# Changes to a minibinder against a predicted transcriptional regulator

The target is a predicted transcriptional regulator from Pseudomonadota, and the sequence may be one domain of the protein.

Target sequence: MKNAEQSRCVIGIKGQTPDPDYPVDIWFDSLKSVTNVLSKENQQRLKVIAEQQPQSVTELAALTGRAVSNVSRTLKTLGKYNLVEMLSTKTMLSPKVIHQEFLVAVNNDK

Starting design, an 80-residue minibinder: SSPEEEVEEMEREAEEVEGLAEEIREVRRLFLKFLRGEGVSRETPLALVNRAFAILLSEDDPEPKIEFVERMLERIRRFN

The two are predicted to dock like this:
């Protein structure tokens, strides 16, 4: 298991041979899919979540100026890739960022 | 594939992406030096790929650069 305080997420592209010293955290089908999910806009959304710590999807929607349905869909996508998790309390469901910095894993043991 | 053959392929492909931002052109230059055996010790091929990857993620329109970065990844594997 990777260090619990790892600051960078290791990205793997299916079909590539990973570096055994850098276990892949998230697998993507292609580099194109990486750029779609980790778009500049979605990276900004991750930054807003990390810095402003919204306590609900509704609050995040207000902070970003987006409809709640748009934000909810984005959070589902980011959650599918383990970039965000939703933490529940008895009264709220709030997003929390798992990763903000990324590197790609390649085999370099030769 | 020989290292010389890989350099020739990379040079031809880089000409095809002439419109790349200055930052990507610098990464390309350093990567080609590595392929020729002229690379400096401080920037490994992995480090150069990740510089290109970071640039790719910072772009509003990454599409033109995706193929270039994919080819860098592929060529690192061939260096075995």
């Amino acid at each position: 298991m990777k260090n619990a305080e790892q600051s960078r997420c290791v990205i793997g592209i299916k079909g590539q041979t990973p570096d055994p010293d850098y276990p892949v955290d998230i697998w993507f089908d292609s580099l194109k899919s990486v750029t779609n999910v980790l778009s500049k806009e979605n990276q900004q959304r991750l930054k807003v979540i990390a810095e402003q710590q919204p306590q609900s999807v509704t609050e995040l929607a207000a902070l970003t100026g987006r409809a709640v349905s748009n934000v909810s869909r984005t959070l589902k996508t980011l959650g599918k890739y383990n970039l965000v998790e939703m933490l529940s309390t008895k009264t709220m469901l709030s997003p929390k960022v798992i990763h903000q910095e990324f590197l790609v894993a390649v085999n370099n043991d030769k | 594939s020989s290292p010389e053959e890989e350099v020739e392929e990379m040079e031809r492909e880089a000409e095809e992406v002439e419109g790349l931002a200055e930052e990507i052109r610098e990464v390309r230059r350093l990567f080609l030096k590595f392929l020729r055996g002229e690379g400096v010790s401080r920037e490994t091929p992995l480090a150069l790929v990740n510089r290109a990857f970071a640039i790719l993620l910072s772009e509003d329109d990454p599409e033109p650069k995706i193929e270039f970065v994919e080819r860098m990844l592929e060529r690192i594997r061939r260096f075995n």

All structures and outcomes here are computed rather than measured, so every effect on binding is a prediction.

## Design 1: E59S

The change E59S is predicted to stabilize the complex relative to the starting design. Binder position 59 lies in the loop between helices 3 and 4, where glutamate and serine alike only graze target K40. The contacts therefore do not explain the gain. A small polar side chain may suit the loop better, or it may help to remove a negative charge next to binder D60. E59S is carried forward.

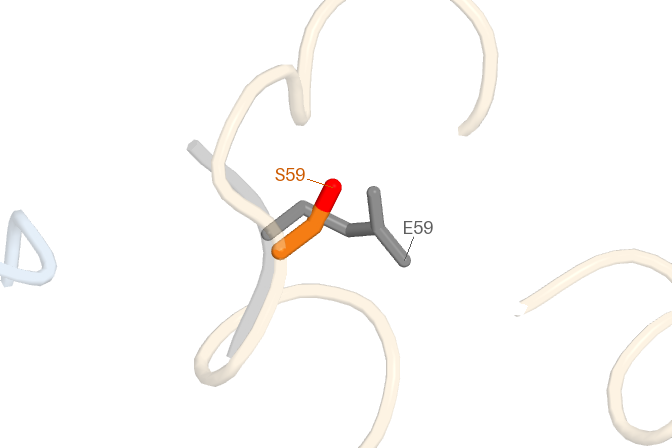
The E59S site, with no target residue near enough to draw; close-ups show the old side chain in gray, the new one in orange and target residues in blue. Dashes in these pictures mark polar contacts in a single prediction; only those that persist from model to model count as bonds in the text.

## Design 2: N50L

With N50L, the design is far inferior by the score to the best design so far. N50, on binder helix 3, rests against target L103 and V104 and forms a hydrogen bond to the V104 backbone. The leucine variant cannot be placed on the target with confidence. Leucine is similar in size but has no amide, so the likely cost is a target backbone group left without its partner. N50 is retained.

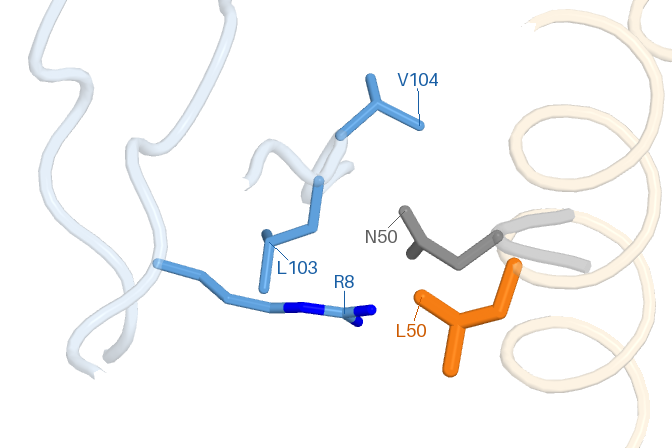
N50L, laid onto the earlier design's pose, with target R8, L103 and V104.

## Design 3: L46F, N50L, R77L

Together, L46F, N50L and R77L are predicted to destabilize the complex severely. Before the changes, L46 on binder helix 3 lightly touches target D19, V104 to V106 and N108, while R77 on helix 4 brushes target G15, T17 and N107. No reliable pose emerges afterward. The set again removes the hydrogen bond from binder N50, and N50L alone has a similar outcome, so little can be learned about the other two changes. None is kept.

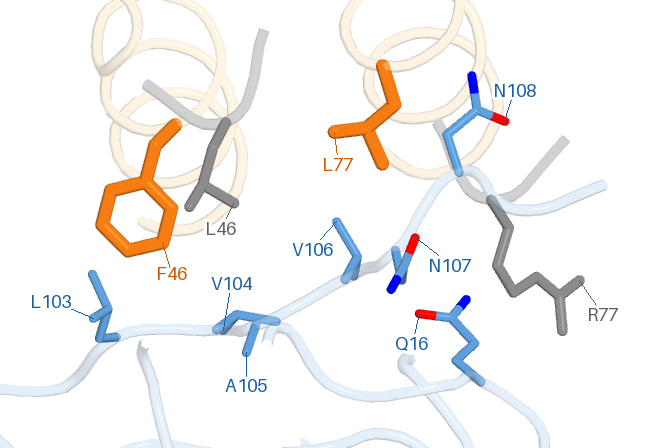
L46F and R77L, shown with target Q16 and L103 to N108.

## Design 4: P45D, E70Y, R77T

The combination of P45D, E70Y and R77T is inferior by the score, and by a wide margin. In the best design so far, binder P45 on helix 3 has no consistent target contact, E70 on helix 4 lies against target L31, and R77 is at the edge of the interface. The variant's binding mode is uncertain. Tyrosine may be too bulky beside target L31, and the β-branched threonine may weaken helix 4, but the effects cannot be separated. All three changes are dropped.

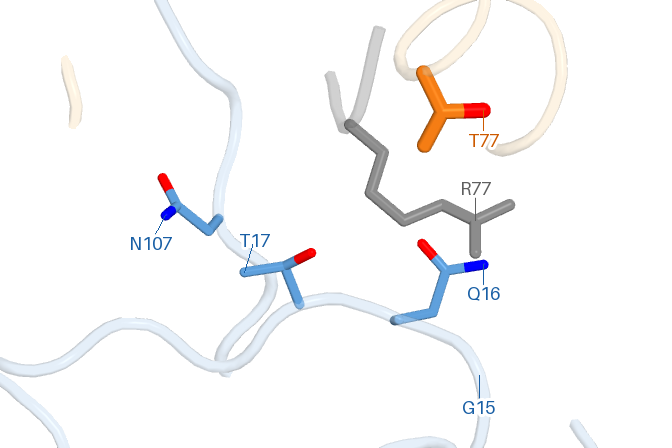
R77T, shown with target G15, Q16, T17 and N107.

## Design 5: L56K, E70Q, L73Y

Introducing L56K, E70Q and L73Y is predicted to destabilize the complex greatly. All three original binder residues touch nonpolar parts of the target: L56 on helix 3 covers L31 and T35, while on helix 4, E70 meets L31 and L73 meets V104 and V106. The new design has no dependable pose. Lysine would bring a charge onto a hydrophobic patch, and tyrosine could crowd the valines, although neither is tested alone. The best design so far is unchanged.

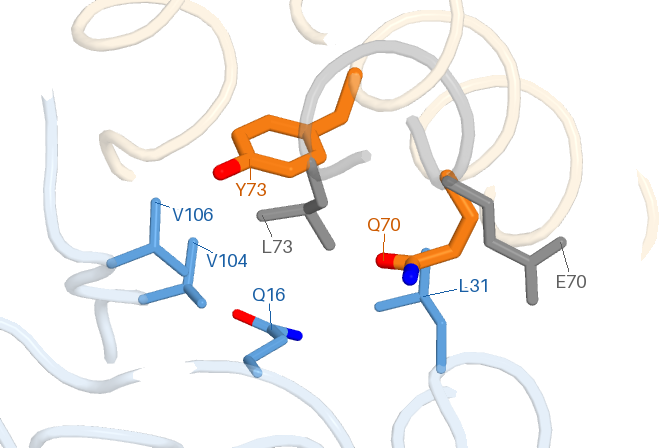
L73Y and E70Q, laid onto the earlier design's pose, with target Q16, L31, V104 and V106.

## Design 6: F79H

F79H leaves the score about level with that of the best design so far. Position 79 is at the end of binder helix 4, and neither ring engages the target consistently. Nearby, binder N80 gains hydrogen bonds to the backbone of target N107 and D109, while binder L73 loses its packing against target V104. These shifts may offset each other, or may simply matter little so close to the chain ends. The change is not adopted.

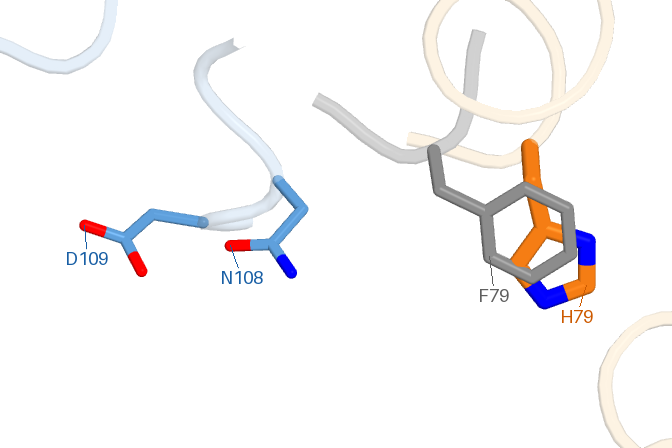
F79H, shown with target N108 and D109.

## Design 7: S59H

By the score, S59H is far inferior to the best design so far. The binder loop residue loses its faint contact with target K40, and binder N80 gains a hydrogen bond to the backbone of target N107. Such small differences do not account for so large a decline. Since serine outperforms both glutamate and histidine, the loop may prefer a small side chain at this position. S59 stays.

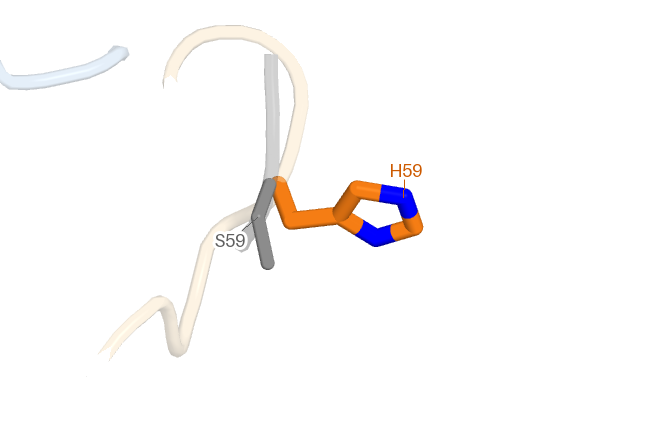
The S59H site, where no target residue is close enough to be drawn.

## Design 8: L57Y

L57Y is predicted to destabilize the complex strongly. L57, on binder helix 3, sets its side chain against target F102 and uses its backbone to form a hydrogen bond with target Q43. With tyrosine, the model finds no convincing arrangement of the two proteins. The longer, rigid ring and its hydroxyl probably fit poorly in the space that leucine fills, which could also displace the backbone from Q43. Leucine is kept.

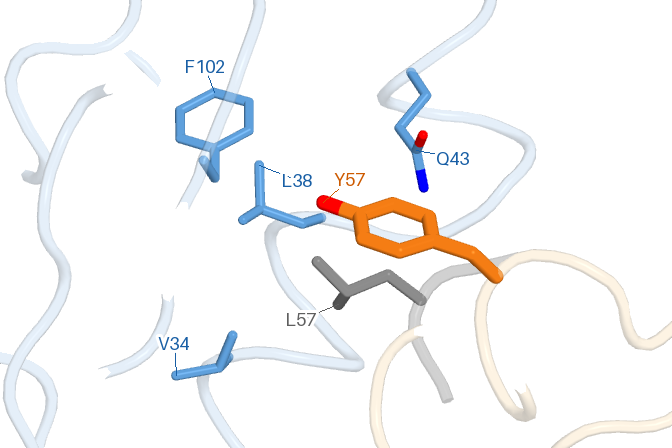
L57Y, shown with target V34, L38, Q43 and F102.

## Design 9: V49L, L57N, R77Q

A design carrying V49L, L57N and R77Q proves markedly inferior by the score. Beforehand, V49 on binder helix 3 just reaches target V104 and R77 makes only glancing contacts, whereas L57 is seated against target F102. The variant yields no trustworthy pose. Putting a polar amide in place of the hydrophobic L57 is a plausible cause, given that position's sensitivity in design 8, but the other changes may contribute. The set is discarded.

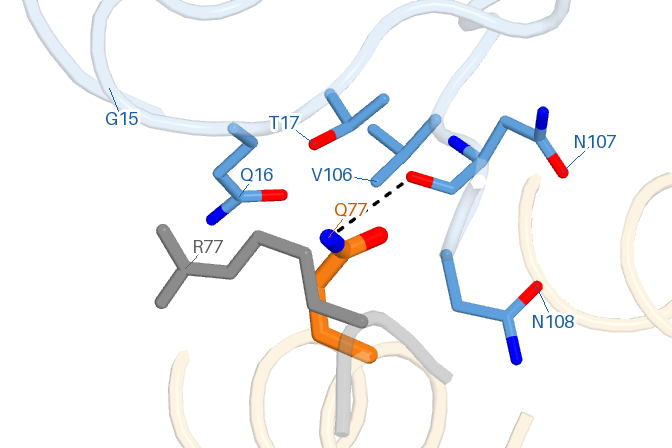
R77Q, shown with target G15 to T17 and V106 to N108.

## Design 10: P45K

P45K is superior by the score to the best design so far. The proline, early in binder helix 3, has no lasting target contact, and the lysine only skims target N107, N108 and D109. The larger difference is a shift in the pose. Binder R42 now forms salt bridges with target D19 and D21, and binder L46 settles against target Y22. In exchange, binder N50 stops packing against target L103, and binder F53 leaves target I11 and F102.

The benefit thus appears to be mostly indirect. Removing proline may let the start of helix 3 adjust toward the target's acidic loop, and an added positive charge suits a neighborhood rich in aspartate. P45K is carried forward with E59S.

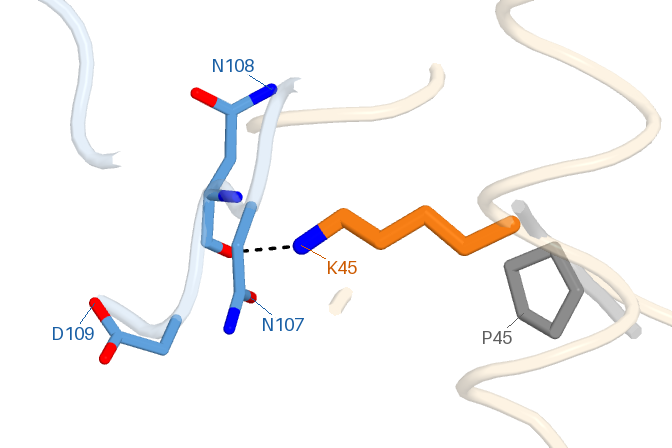
P45K, shown with target N107, N108 and D109.

## Design 11: S59I, E63Q, R77E

S59I, E63Q and R77E in combination are predicted to destabilize the complex substantially. In the shifted pose, binder S59 is just within reach of target K40, E63 on helix 4 lightly touches target K32, and R77 lies against target N108. The variant has no well-defined pose. Isoleucine enlarges a loop position that seems to prefer a small residue, glutamine removes a charge complementary to target K32, and glutamate adds a negative charge near the target's acidic tail. Any of these could be responsible, and none is retained.

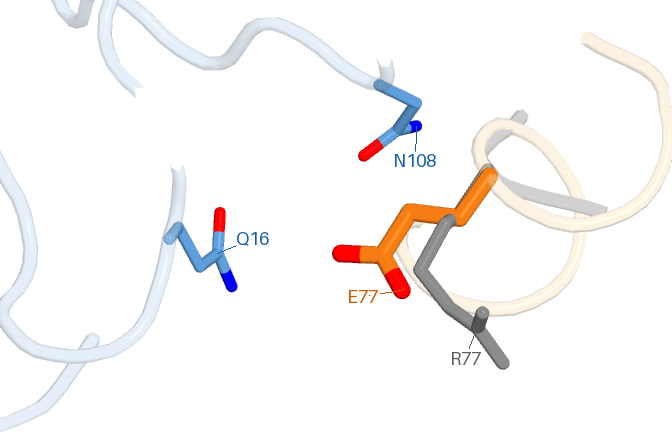
R77E, shown with target Q16 and N108.

## Design 12: V40D

V40D is predicted to leave the stability of the complex essentially unchanged. Binder position 40 sits in the loop before helix 3 and makes no regular target contact as valine or aspartate. Elsewhere, binder I66 gains packing against target K32 and T35, and binder V69 against target L31, while binder L57 loses target V34. The position's lack of direct contact probably explains why it tolerates such different chemistry. V40 remains.

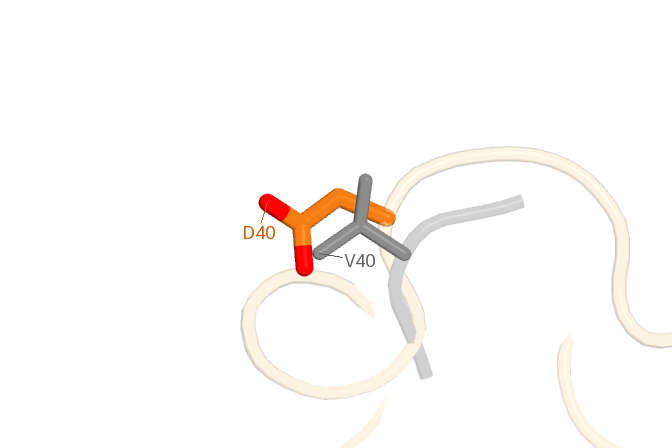
The V40D site, with no target residue close enough to appear.

## Design 13: K45V, V49L, R77S

With K45V, V49L and R77S, the design is much inferior by the score. In the best design so far, binder K45 is near target N107 to D109, V49 sits against target V104, and R77 meets target N108. The altered binder cannot be positioned reliably. It gives up positive charge near the target's aspartates and may crowd target V104 with the larger leucine, but no single cause is established. The changes are set aside.

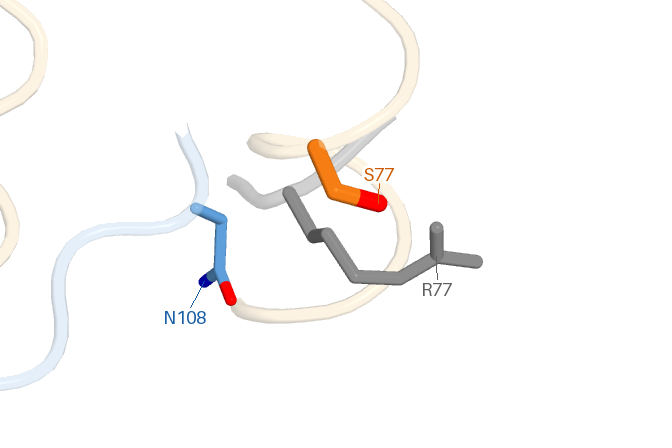
R77S, laid onto the earlier design's pose, with target N108.

## Design 14: L57H

The single change L57H is predicted to destabilize the complex. In the current pose, binder L57 nestles against target V34 and L38, with its backbone hydrogen-bonded to target Q43. Histidine keeps the L38 contact but loses both the V34 packing and the hydrogen bond. Taken with L57Y, this suggests that the site suits a flexible aliphatic side chain better than a flat ring bearing polar atoms. L57 is again retained.

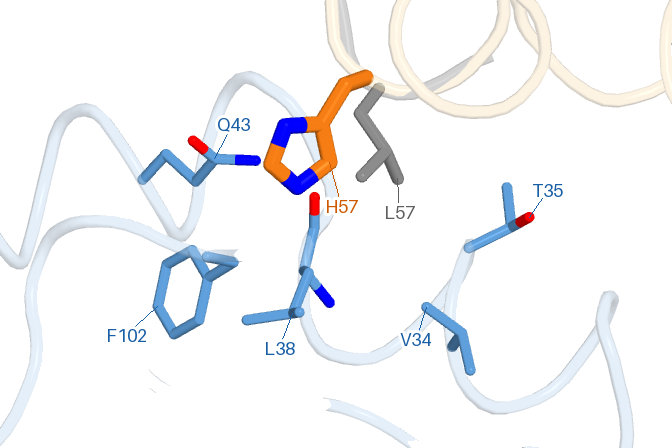
L57H, shown with target V34, T35, L38, Q43 and F102.

## Design 15: L46F, A52L, E70L

L46F, A52L and E70L together are predicted to stabilize the complex relative to the best design so far. On binder helix 3, F46 keeps the leucine's contacts with target Y22 and L103 and extends to A105, as suits a broader hydrophobic side chain. Position 52, on the same helix, stays out of steady contact. On helix 4, L70 meets target L31 as glutamate did, but offers a nonpolar partner in place of a charge. Binder L56 gains packing against target T35, and binder I66 against target K32 and T35, while binder F53 and L57 both lose target V34.

Better hydrophobic matching is a reasonable explanation, although no one change can be credited. The outcome also fits N50L being the main liability in design 3, which likewise contains L46F. All three changes are carried forward.

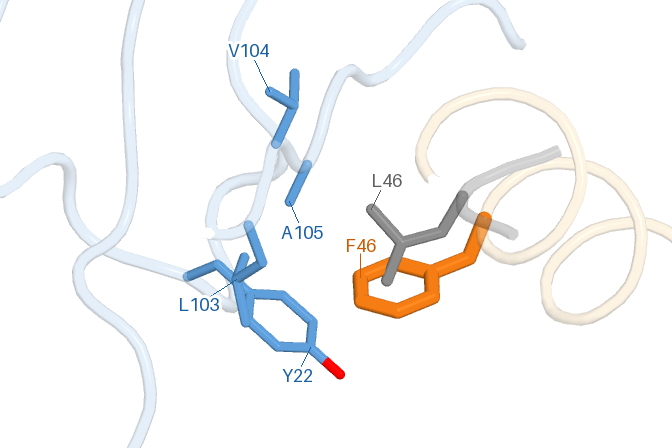
L46F, shown with target Y22, L103, V104 and A105.

## Design 16: F46V, V69M, N80Y

The set F46V, V69M and N80Y is inferior by the score to the best design so far. Valine at binder position 46 loses target Y22 and A105 and scarcely reaches L103. M69, on binder helix 4, preserves the contact with target L31. At the binder's C terminus, Y80 gives up the asparagine's hydrogen bond to the backbone of target N108 and only brushes D109 and K110. Binder R77 also loses target N108, while binder L57 gains target T35. The reduced packing at position 46 and the lost hydrogen bond may both contribute, and the set is not kept.

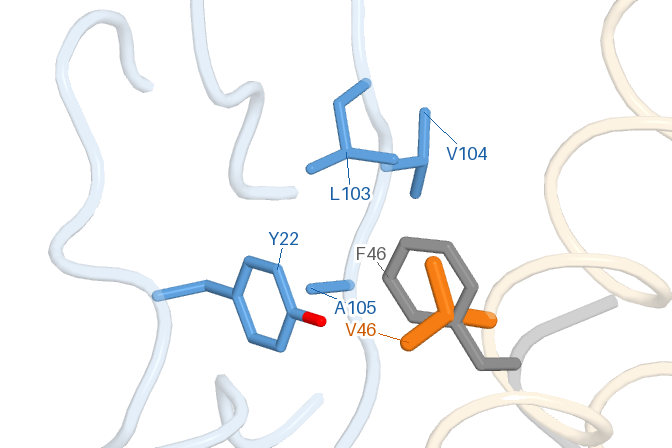
F46V, shown with target Y22, L103, V104 and A105.

## The final design

Design 15 is the best overall, carrying P45K, L46F, A52L, E59S and E70L. It is far superior to the starting design by the score, and its interface is predicted with confidence.

Final sequence: SSPEEEVEEMEREAEEVEGLAEEIREVRRLFLKFLRGEGVSRETKFALVNRLFAILLSSDDPEPKIEFVLRMLERIRRFN

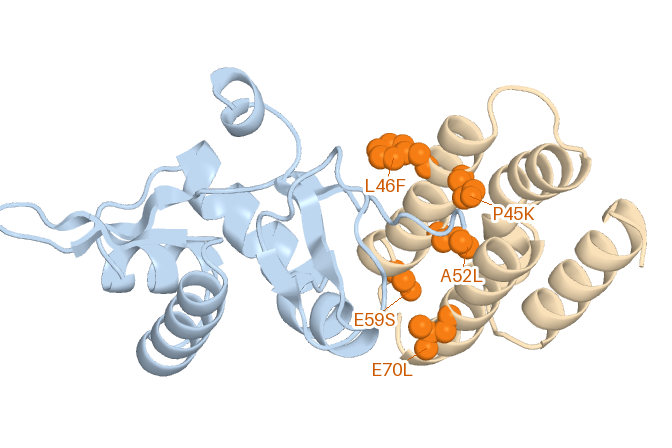
The whole final complex, with the target in pale blue, the binder in pale orange and the side chains that differ from the start as orange spheres.

## What the target wants from a binder

The predictions favor hydrophobic coverage of two target regions. Around target L31 and T35, the binder supplies nonpolar side chains at F53, L56, P62, I66, V69 and L70. Along target L103 to V106, it supplies F46, V49 and again F53, with the large ring of F46 also reaching target Y22. Within this surface, position 50 favors an asparagine that can hydrogen-bond to the backbone of target V104. Position 57 favors leucine, with its backbone bonded to target Q43.

At the rim, the models pair complementary charges: binder R42 with target D19 and D21, binder D60 with target K40, and binder E63 with target K32. Binder R77 and N80 meet target N108. Lysine is favored over proline at binder position 45, and a small serine at 59.

The clearest changes to avoid are leucine at binder position 50, tyrosine or histidine at 57, and histidine at 59. Every design that replaces R77 is predicted to fare much worse, but each carries other changes, so keeping the arginine is only a precaution. Binder positions 40 and 79 make little predicted difference with the substitutions tried.